Target, a peptidyl-prolyl cis-trans isomerase from Mucilaginibacter: MKTLMLYCSFITLLLSACGKDSSDEYAAQQAELDEKVIQSYLTTNALDGRRDASGLYYVILKTGTGAFFNTSSTVNFNYTGKFVDNTTYYQGSVNTVVGNAEIKGWQIGLTKINKGGQIMLLIPSALAYGPQGKGTIPANKVLVHIIDIL

Starting design, an 84-residue minibinder: NEEEEAGFSPKQQFMQQNLLQMMIERQILREMMRRSKSANRRAALRMMLRQLMREMEEQEKQLLPTMNPEQREFFRKEMRKAMQ

The site combines a helical stretch of the target, from Glu25 to Ser40, with loops around Val84 and Lys141. The binder meets it with helices 2 and 3. All structures and binding outcomes here are predictions from modelling, not measurements. Each mutant is made from, and compared with, the best design so far, called the incumbent.

## Mutant 1: position 25

Problem: What happens when binder Glu25, in helix 2, changes to Gln?

Solution: Computed binding goes down sharply, and the starting design stays. Glu25 rests against target Val37, whereas the mutant has no reliable pose. That contact does not explain why removing the charge costs so much.

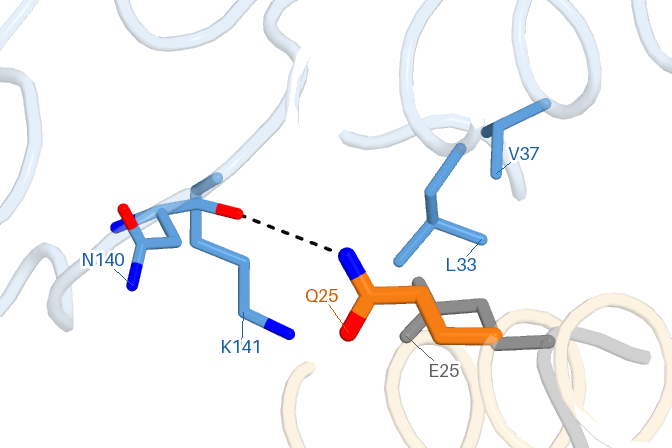
Glu25 to Gln near target Leu33, Val37, Asn140 and Lys141, with the old side chain gray, the new one orange and target residues blue. The close-ups each come from a single predicted structure, whose polar contacts are dashed; the text counts only contacts that most of the models share.

## Mutant 2: positions 20 and 24

Problem: How do Leu20 to Ser and Ile24 to Leu, both in helix 2, fare together?

Solution: The pair is predicted to improve binding and enters the incumbent. Position 20 makes no lasting contact either way, and position 24 still only grazes target Ser40. Binder Glu25 gains packing against target Leu33, which may help, but neither replacement can be credited alone.

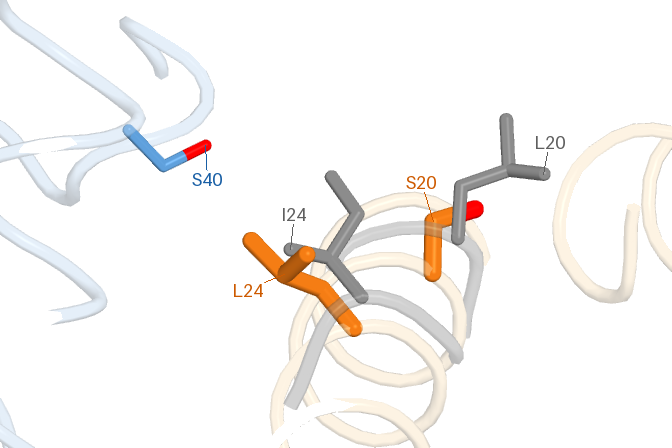
Ile24 to Leu and Leu20 to Ser, with target Ser40.

## Mutant 3: position 21

Problem: What does Gln21 to Glu do in helix 2?

Solution: It is predicted to weaken binding and is dropped. Glu keeps the contact with target Val84 and forms a salt bridge to target Lys141, but also lies near target Asp85. Repulsion between these acids may outweigh the bridge in this pose.

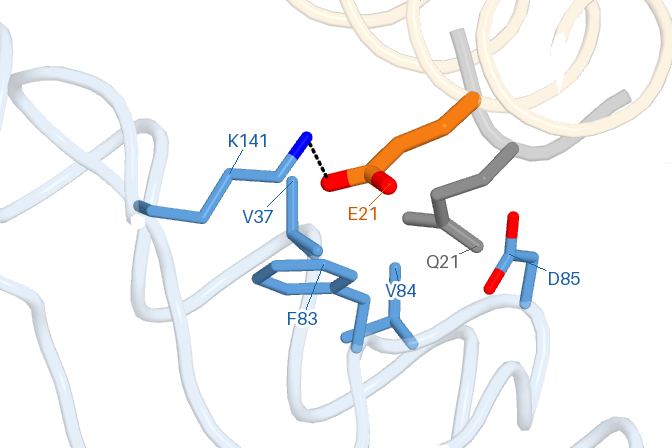
Gln21 to Glu beside target Val84, Asp85 and Lys141.

## Mutant 4: position 25

Problem: How does Glu25 to Gln fare in the current incumbent?

Solution: The mutant is predicted to bind more weakly, so Glu stays. Both side chains lie against target Leu33, and Gln adds a hydrogen bond to the backbone of target Asn140. The pose shifts, though, perhaps offsetting that gain.

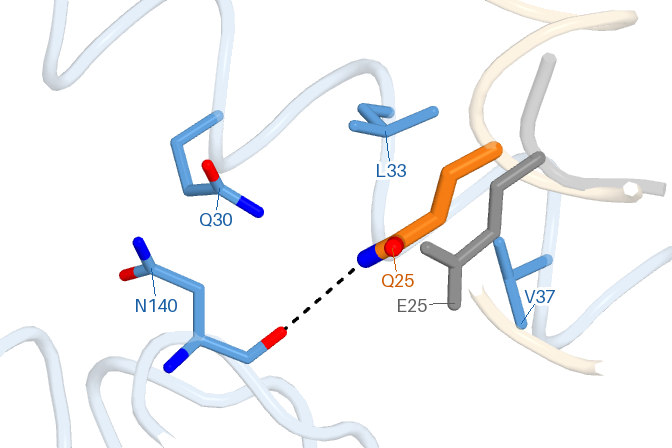
Glu25 to Gln near target Leu33 and Asn140.

## Mutant 5: positions 18 and 44

Problem: What follows from Asn18 to Asp in helix 2 with Ala44 to Ile in helix 3?

Solution: The pair is predicted to impair binding and is discarded. Asn18 brushes target Asp85 and Lys141, while Asp brushes target Pro138 and Lys141. Ile44, like Ala, touches target Glu25 and Tyr26. The pose moves, and the cause could be either the added charge or the added bulk.

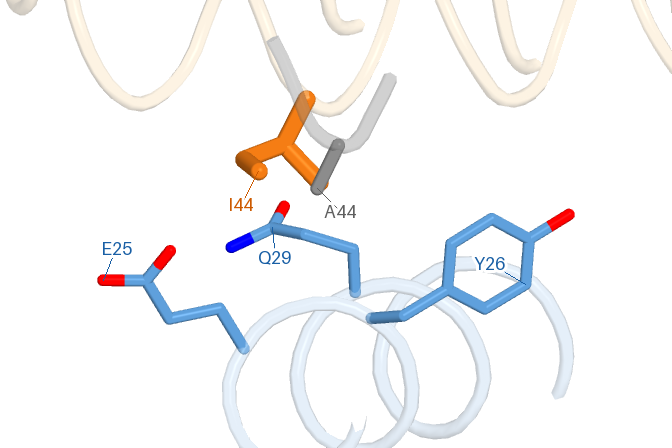
Ala44 to Ile beside target Glu25, Tyr26 and Gln29.

## Mutant 6: position 17

Problem: What is the effect of Gln17 to Ala in helix 2?

Solution: Computed binding goes up, and Ala17 is kept. In the incumbent, Gln only skims target Asp85 and Thr87. Ala sits against Thr87, and binder Gln21 gains contact with target Lys141. The smaller side chain probably lets the helix settle against these loops.

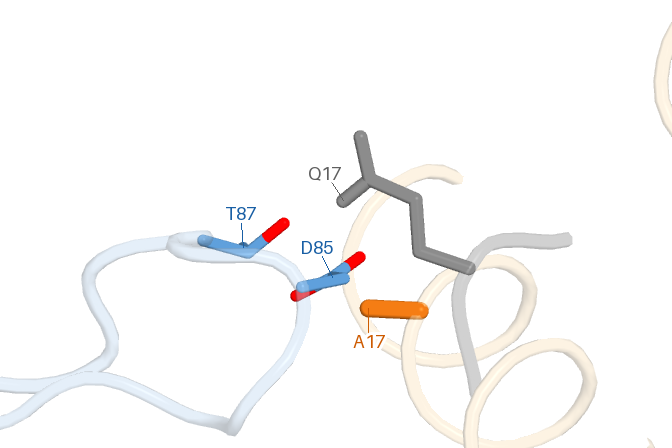
Gln17 to Ala beside target Asp85 and Thr87.

## Mutant 7: position 18

Problem: What does Asn18 to Ile do one residue along?

Solution: It is predicted to strengthen binding and is carried forward. Asn hardly reaches target Pro138 and Lys141, whereas Ile nestles against target Phe83 and Pro138. Binder Met22 also gains contact with target Lys141. A branched hydrocarbon likely suits the nonpolar rings better than an amide does.

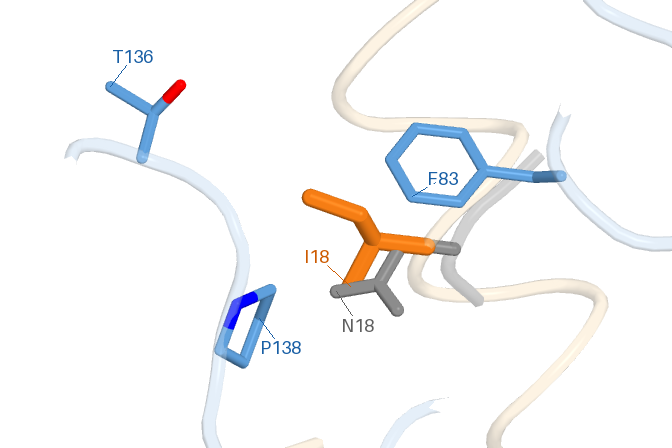
Asn18 to Ile near target Phe83, Thr136 and Pro138, with the old binder laid onto the new pose.

## Mutant 8: position 21

Problem: How does Gln21 to His fare?

Solution: It is predicted to be strongly deleterious, so Gln stays. Gln lies against target Val84 and Lys141, while His holds no stable contact. A rigid ring may fit poorly where a flexible polar chain fits.

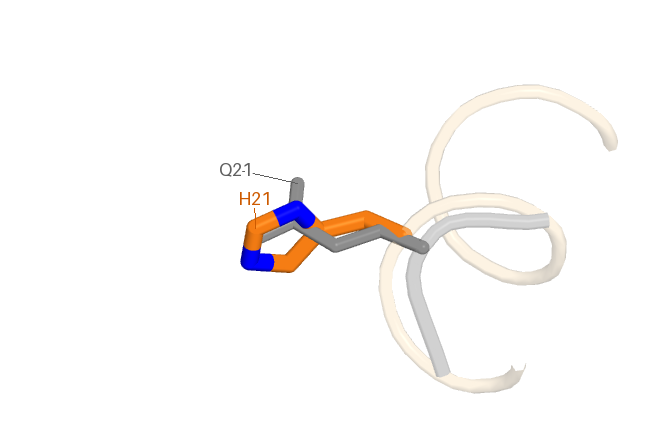
Gln21 to His, with the old binder laid onto the new pose and no target residue close enough to draw.

## Mutant 9: position 55

Problem: What happens with Glu55 to Ile in helix 3?

Solution: Computed binding falls steeply, and the incumbent stands. Glu55 has no persistent target contact, yet the mutant yields no dependable pose. The contacts leave this unexplained.

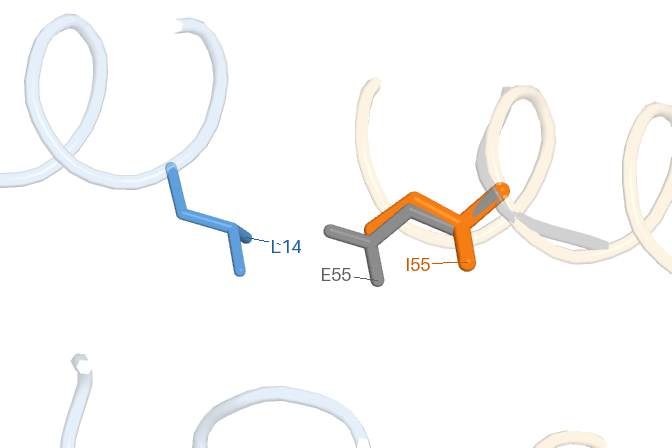
Glu55 to Ile with target Leu14, the mutant laid onto the earlier pose.

## Mutant 10: positions 21 and 44

Problem: How do Gln21 to Glu and Ala44 to Gln behave together?

Solution: They are predicted to be neutral and are not kept. Glu21 retains target Val84 and Lys141 and adds packing and a backbone hydrogen bond with target Val142. Gln44 retains target Tyr26 and hydrogen-bonds to target Gln29. Unlike mutant 3, this one shows no repulsion from target Asp85, which may be why Glu is tolerated.

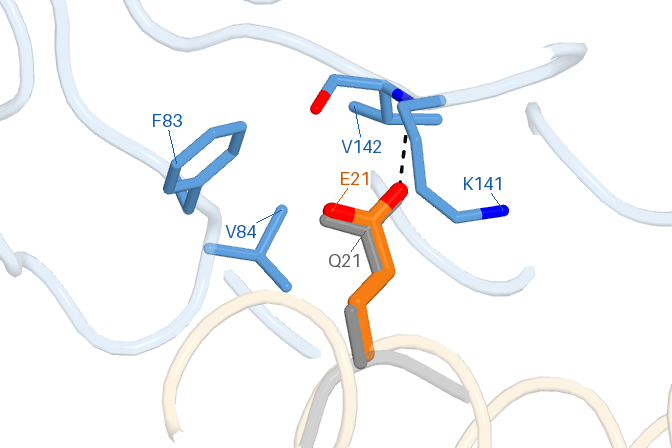
Gln21 to Glu among target Phe83, Val84, Lys141 and Val142.

## Mutant 11: position 45

Problem: What does Leu45 to Ile do in helix 3?

Solution: Computed binding holds about level, and Leu stays. Both isomers rest on target Gln29, so they probably offer similar surfaces. Binder Met32 gains target Gln29 and binder Met48 gains target Leu33, without evident benefit.

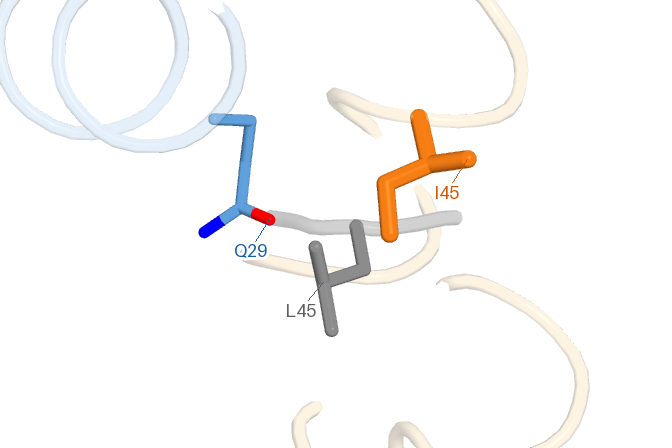
Leu45 to Ile beside target Gln29.

## Mutant 12: position 44

Problem: What does Ala44 to Gln do alone?

Solution: It is predicted to be neutral, and Ala remains. Either residue touches target Tyr26, and the hydrogen bond seen in mutant 10 is absent. This suggests that Glu21 is also roughly neutral in that pair.

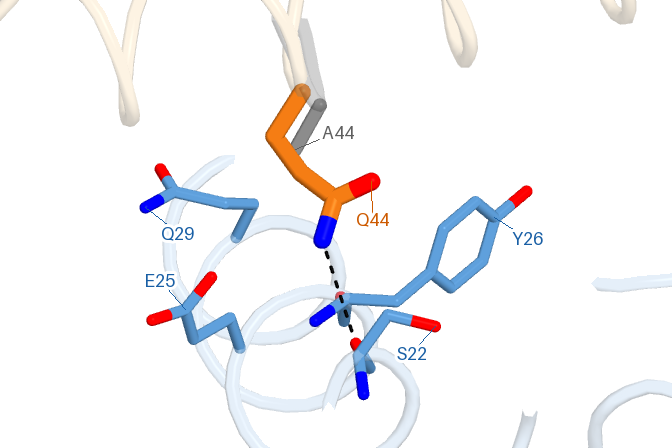
Ala44 to Gln near target Tyr26 and Gln29.

## Mutant 13: positions 40 and 77

Problem: What comes of Asn40 to Lys in helix 3 with Lys77 to Arg in helix 4?

Solution: Computed binding barely moves, so neither is adopted. Asn40 grazes target Glu25, while Lys packs against it and forms a salt bridge with target Asp21. Position 77 stays out of steady contact. Water may compete with a bridge at the rim of the site, limiting its value.

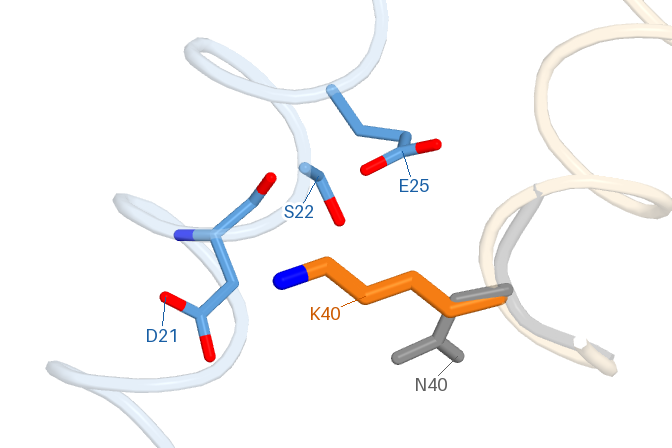
Asn40 to Lys near target Asp21, Ser22 and Glu25.

## Mutant 14: position 25

Problem: How does Glu25 to Gln fare with Ala17 and Ile18 in place?

Solution: It is predicted to be neutral, and Glu is retained. Gln keeps target Leu33, trades a salt bridge to target Lys141 for a hydrogen bond, and bonds to the backbone of target Asn140. Binder Gln21 also reaches target Val142. These gains may balance the lost bridge. Set beside mutants 1 and 4, this shows that a replacement's predicted cost depends on the surrounding design.

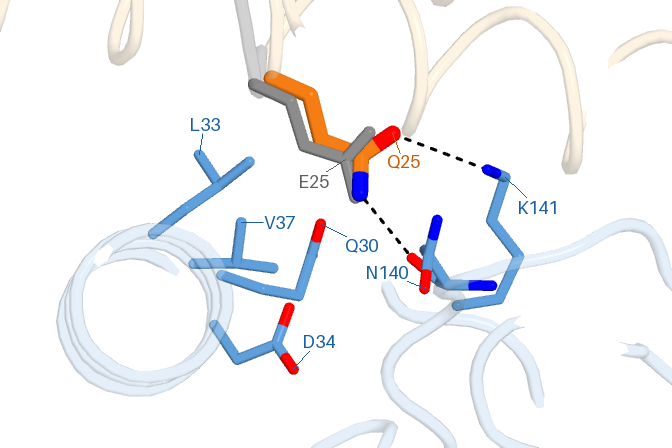
Glu25 to Gln near target Leu33, Asn140 and Lys141.

## Mutant 15: position 25

Problem: What about Glu25 to Tyr?

Solution: The mutant is predicted to bind more weakly and is set aside. Tyr gives up the salt bridge but covers target Leu33, Val37 and Lys141 and hydrogen-bonds to the backbone of target Val142. Binder Gln21 gains target Phe83, and binder Glu55 bridges to target Lys141. However, binder Ala17, Ile18 and Met22 lose target Phe83, Pro138 and Lys141, respectively. The large ring seems to gain contacts at its neighbours' expense.

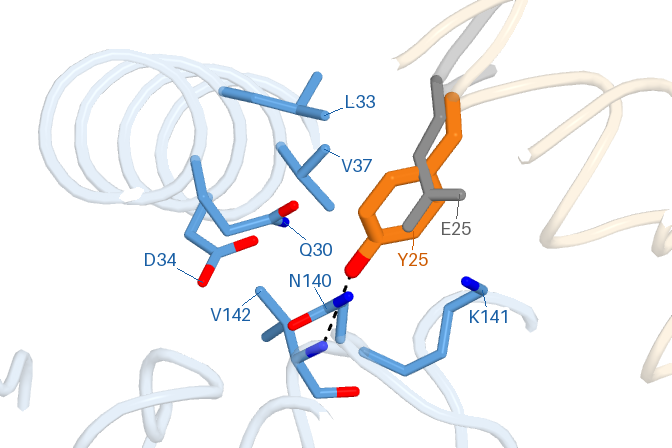
Glu25 to Tyr among target Leu33, Val37, Lys141 and Val142.

## Mutant 16: position 21

Problem: What is the effect of Gln21 to Leu?

Solution: It is predicted to impair binding severely, so Gln stays. Gln packs against target Val84 and Lys141, but no trustworthy pose emerges with Leu. Its branched shape or lack of a polar tip may be responsible.

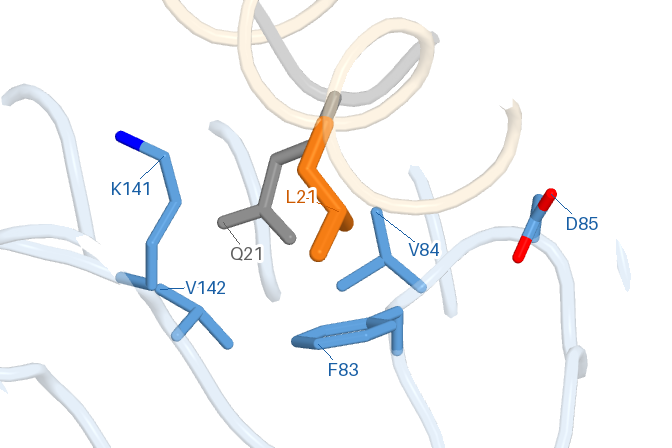
Gln21 to Leu near target Val84, Asp85 and Lys141, the mutant laid onto the earlier pose.

## Mutant 17: position 21

Problem: How does Gln21 to Met compare?

Solution: Computed binding drops sharply, and the incumbent is unchanged. Met fails to hold target Val84 and Lys141, the pose shifts, and binder Ala17 loses target Phe83. Since Met is unbranched and flexible, the position appears to need polarity as well as shape.

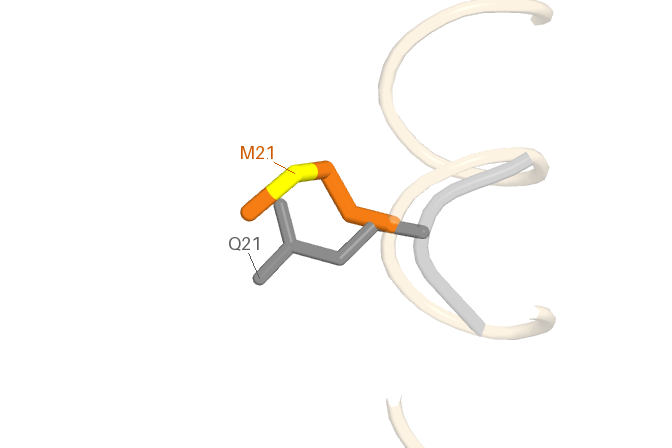
Gln21 to Met, with the old binder laid onto the new pose and no target residue within drawing range.

## Mutant 18: position 45

Problem: What does Leu45 to Tyr do?

Solution: Computed binding is essentially unchanged, and Leu is kept. Tyr still rests on target Gln29 and adds a hydrogen bond to target Glu32, but binder Arg41 loses its packing on target Gln29. The gain and loss may cancel.

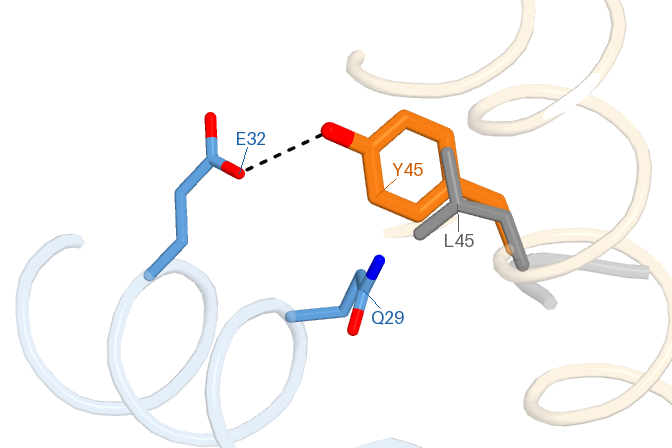
Leu45 to Tyr beside target Gln29 and Glu32.

## What this target wants

The best design is mutant 7, carrying Gln17 to Ala, Asn18 to Ile, Leu20 to Ser and Ile24 to Leu. It has a confidently modelled interface and is predicted to bind far more tightly than the start.

Final sequence: NEEEEAGFSPKQQFMQAILSQMMLERQILREMMRRSKSANRRAALRMMLRQLMREMEEQEKQLLPTMNPEQREFFRKEMRKAMQ

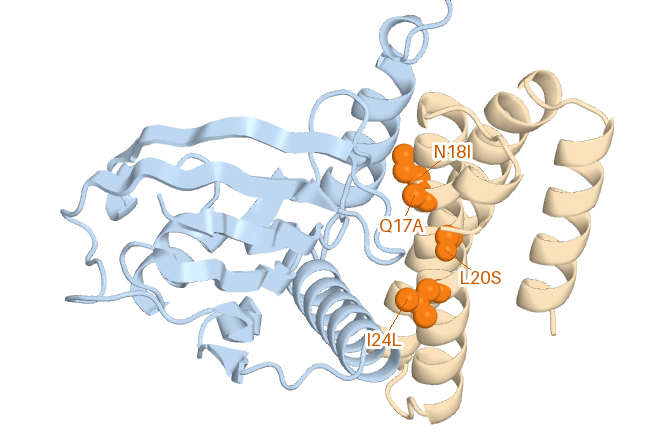
The final complex, with the target pale blue, the binder pale orange and side chains that differ from the start as orange spheres.

Against the target's loops, the predictions favor a small residue at binder position 17, facing target Phe83 and Thr87, and a hydrophobic one at 18, facing target Phe83 and Pro138. Binder Phe14 and Met22 extend this patch. Position 21 favors a slender, polar-tipped side chain against target Val84 and Lys141: Gln, or Glu in some contexts. At 25, Glu pairs with target Lys141, and Gln matches it only in the improved design.

Along the target's helix, binder Leu24, Ile28, Leu29 and Met32 cover target Leu33, Lys36 and Val37. Binder Ala44, Met47 and Met48 meet target Tyr26, and binder Arg41 engages target Gln29 and Glu32, though most of these positions are untested. Position 44 tolerates Gln, and 45 accepts Leu, Ile or Tyr.

The predictions argue against His, Leu or Met at 21, Tyr at 25 and Ile at 55. They favor close nonpolar packing at the loops over simply adding hydrogen bonds or salt bridges.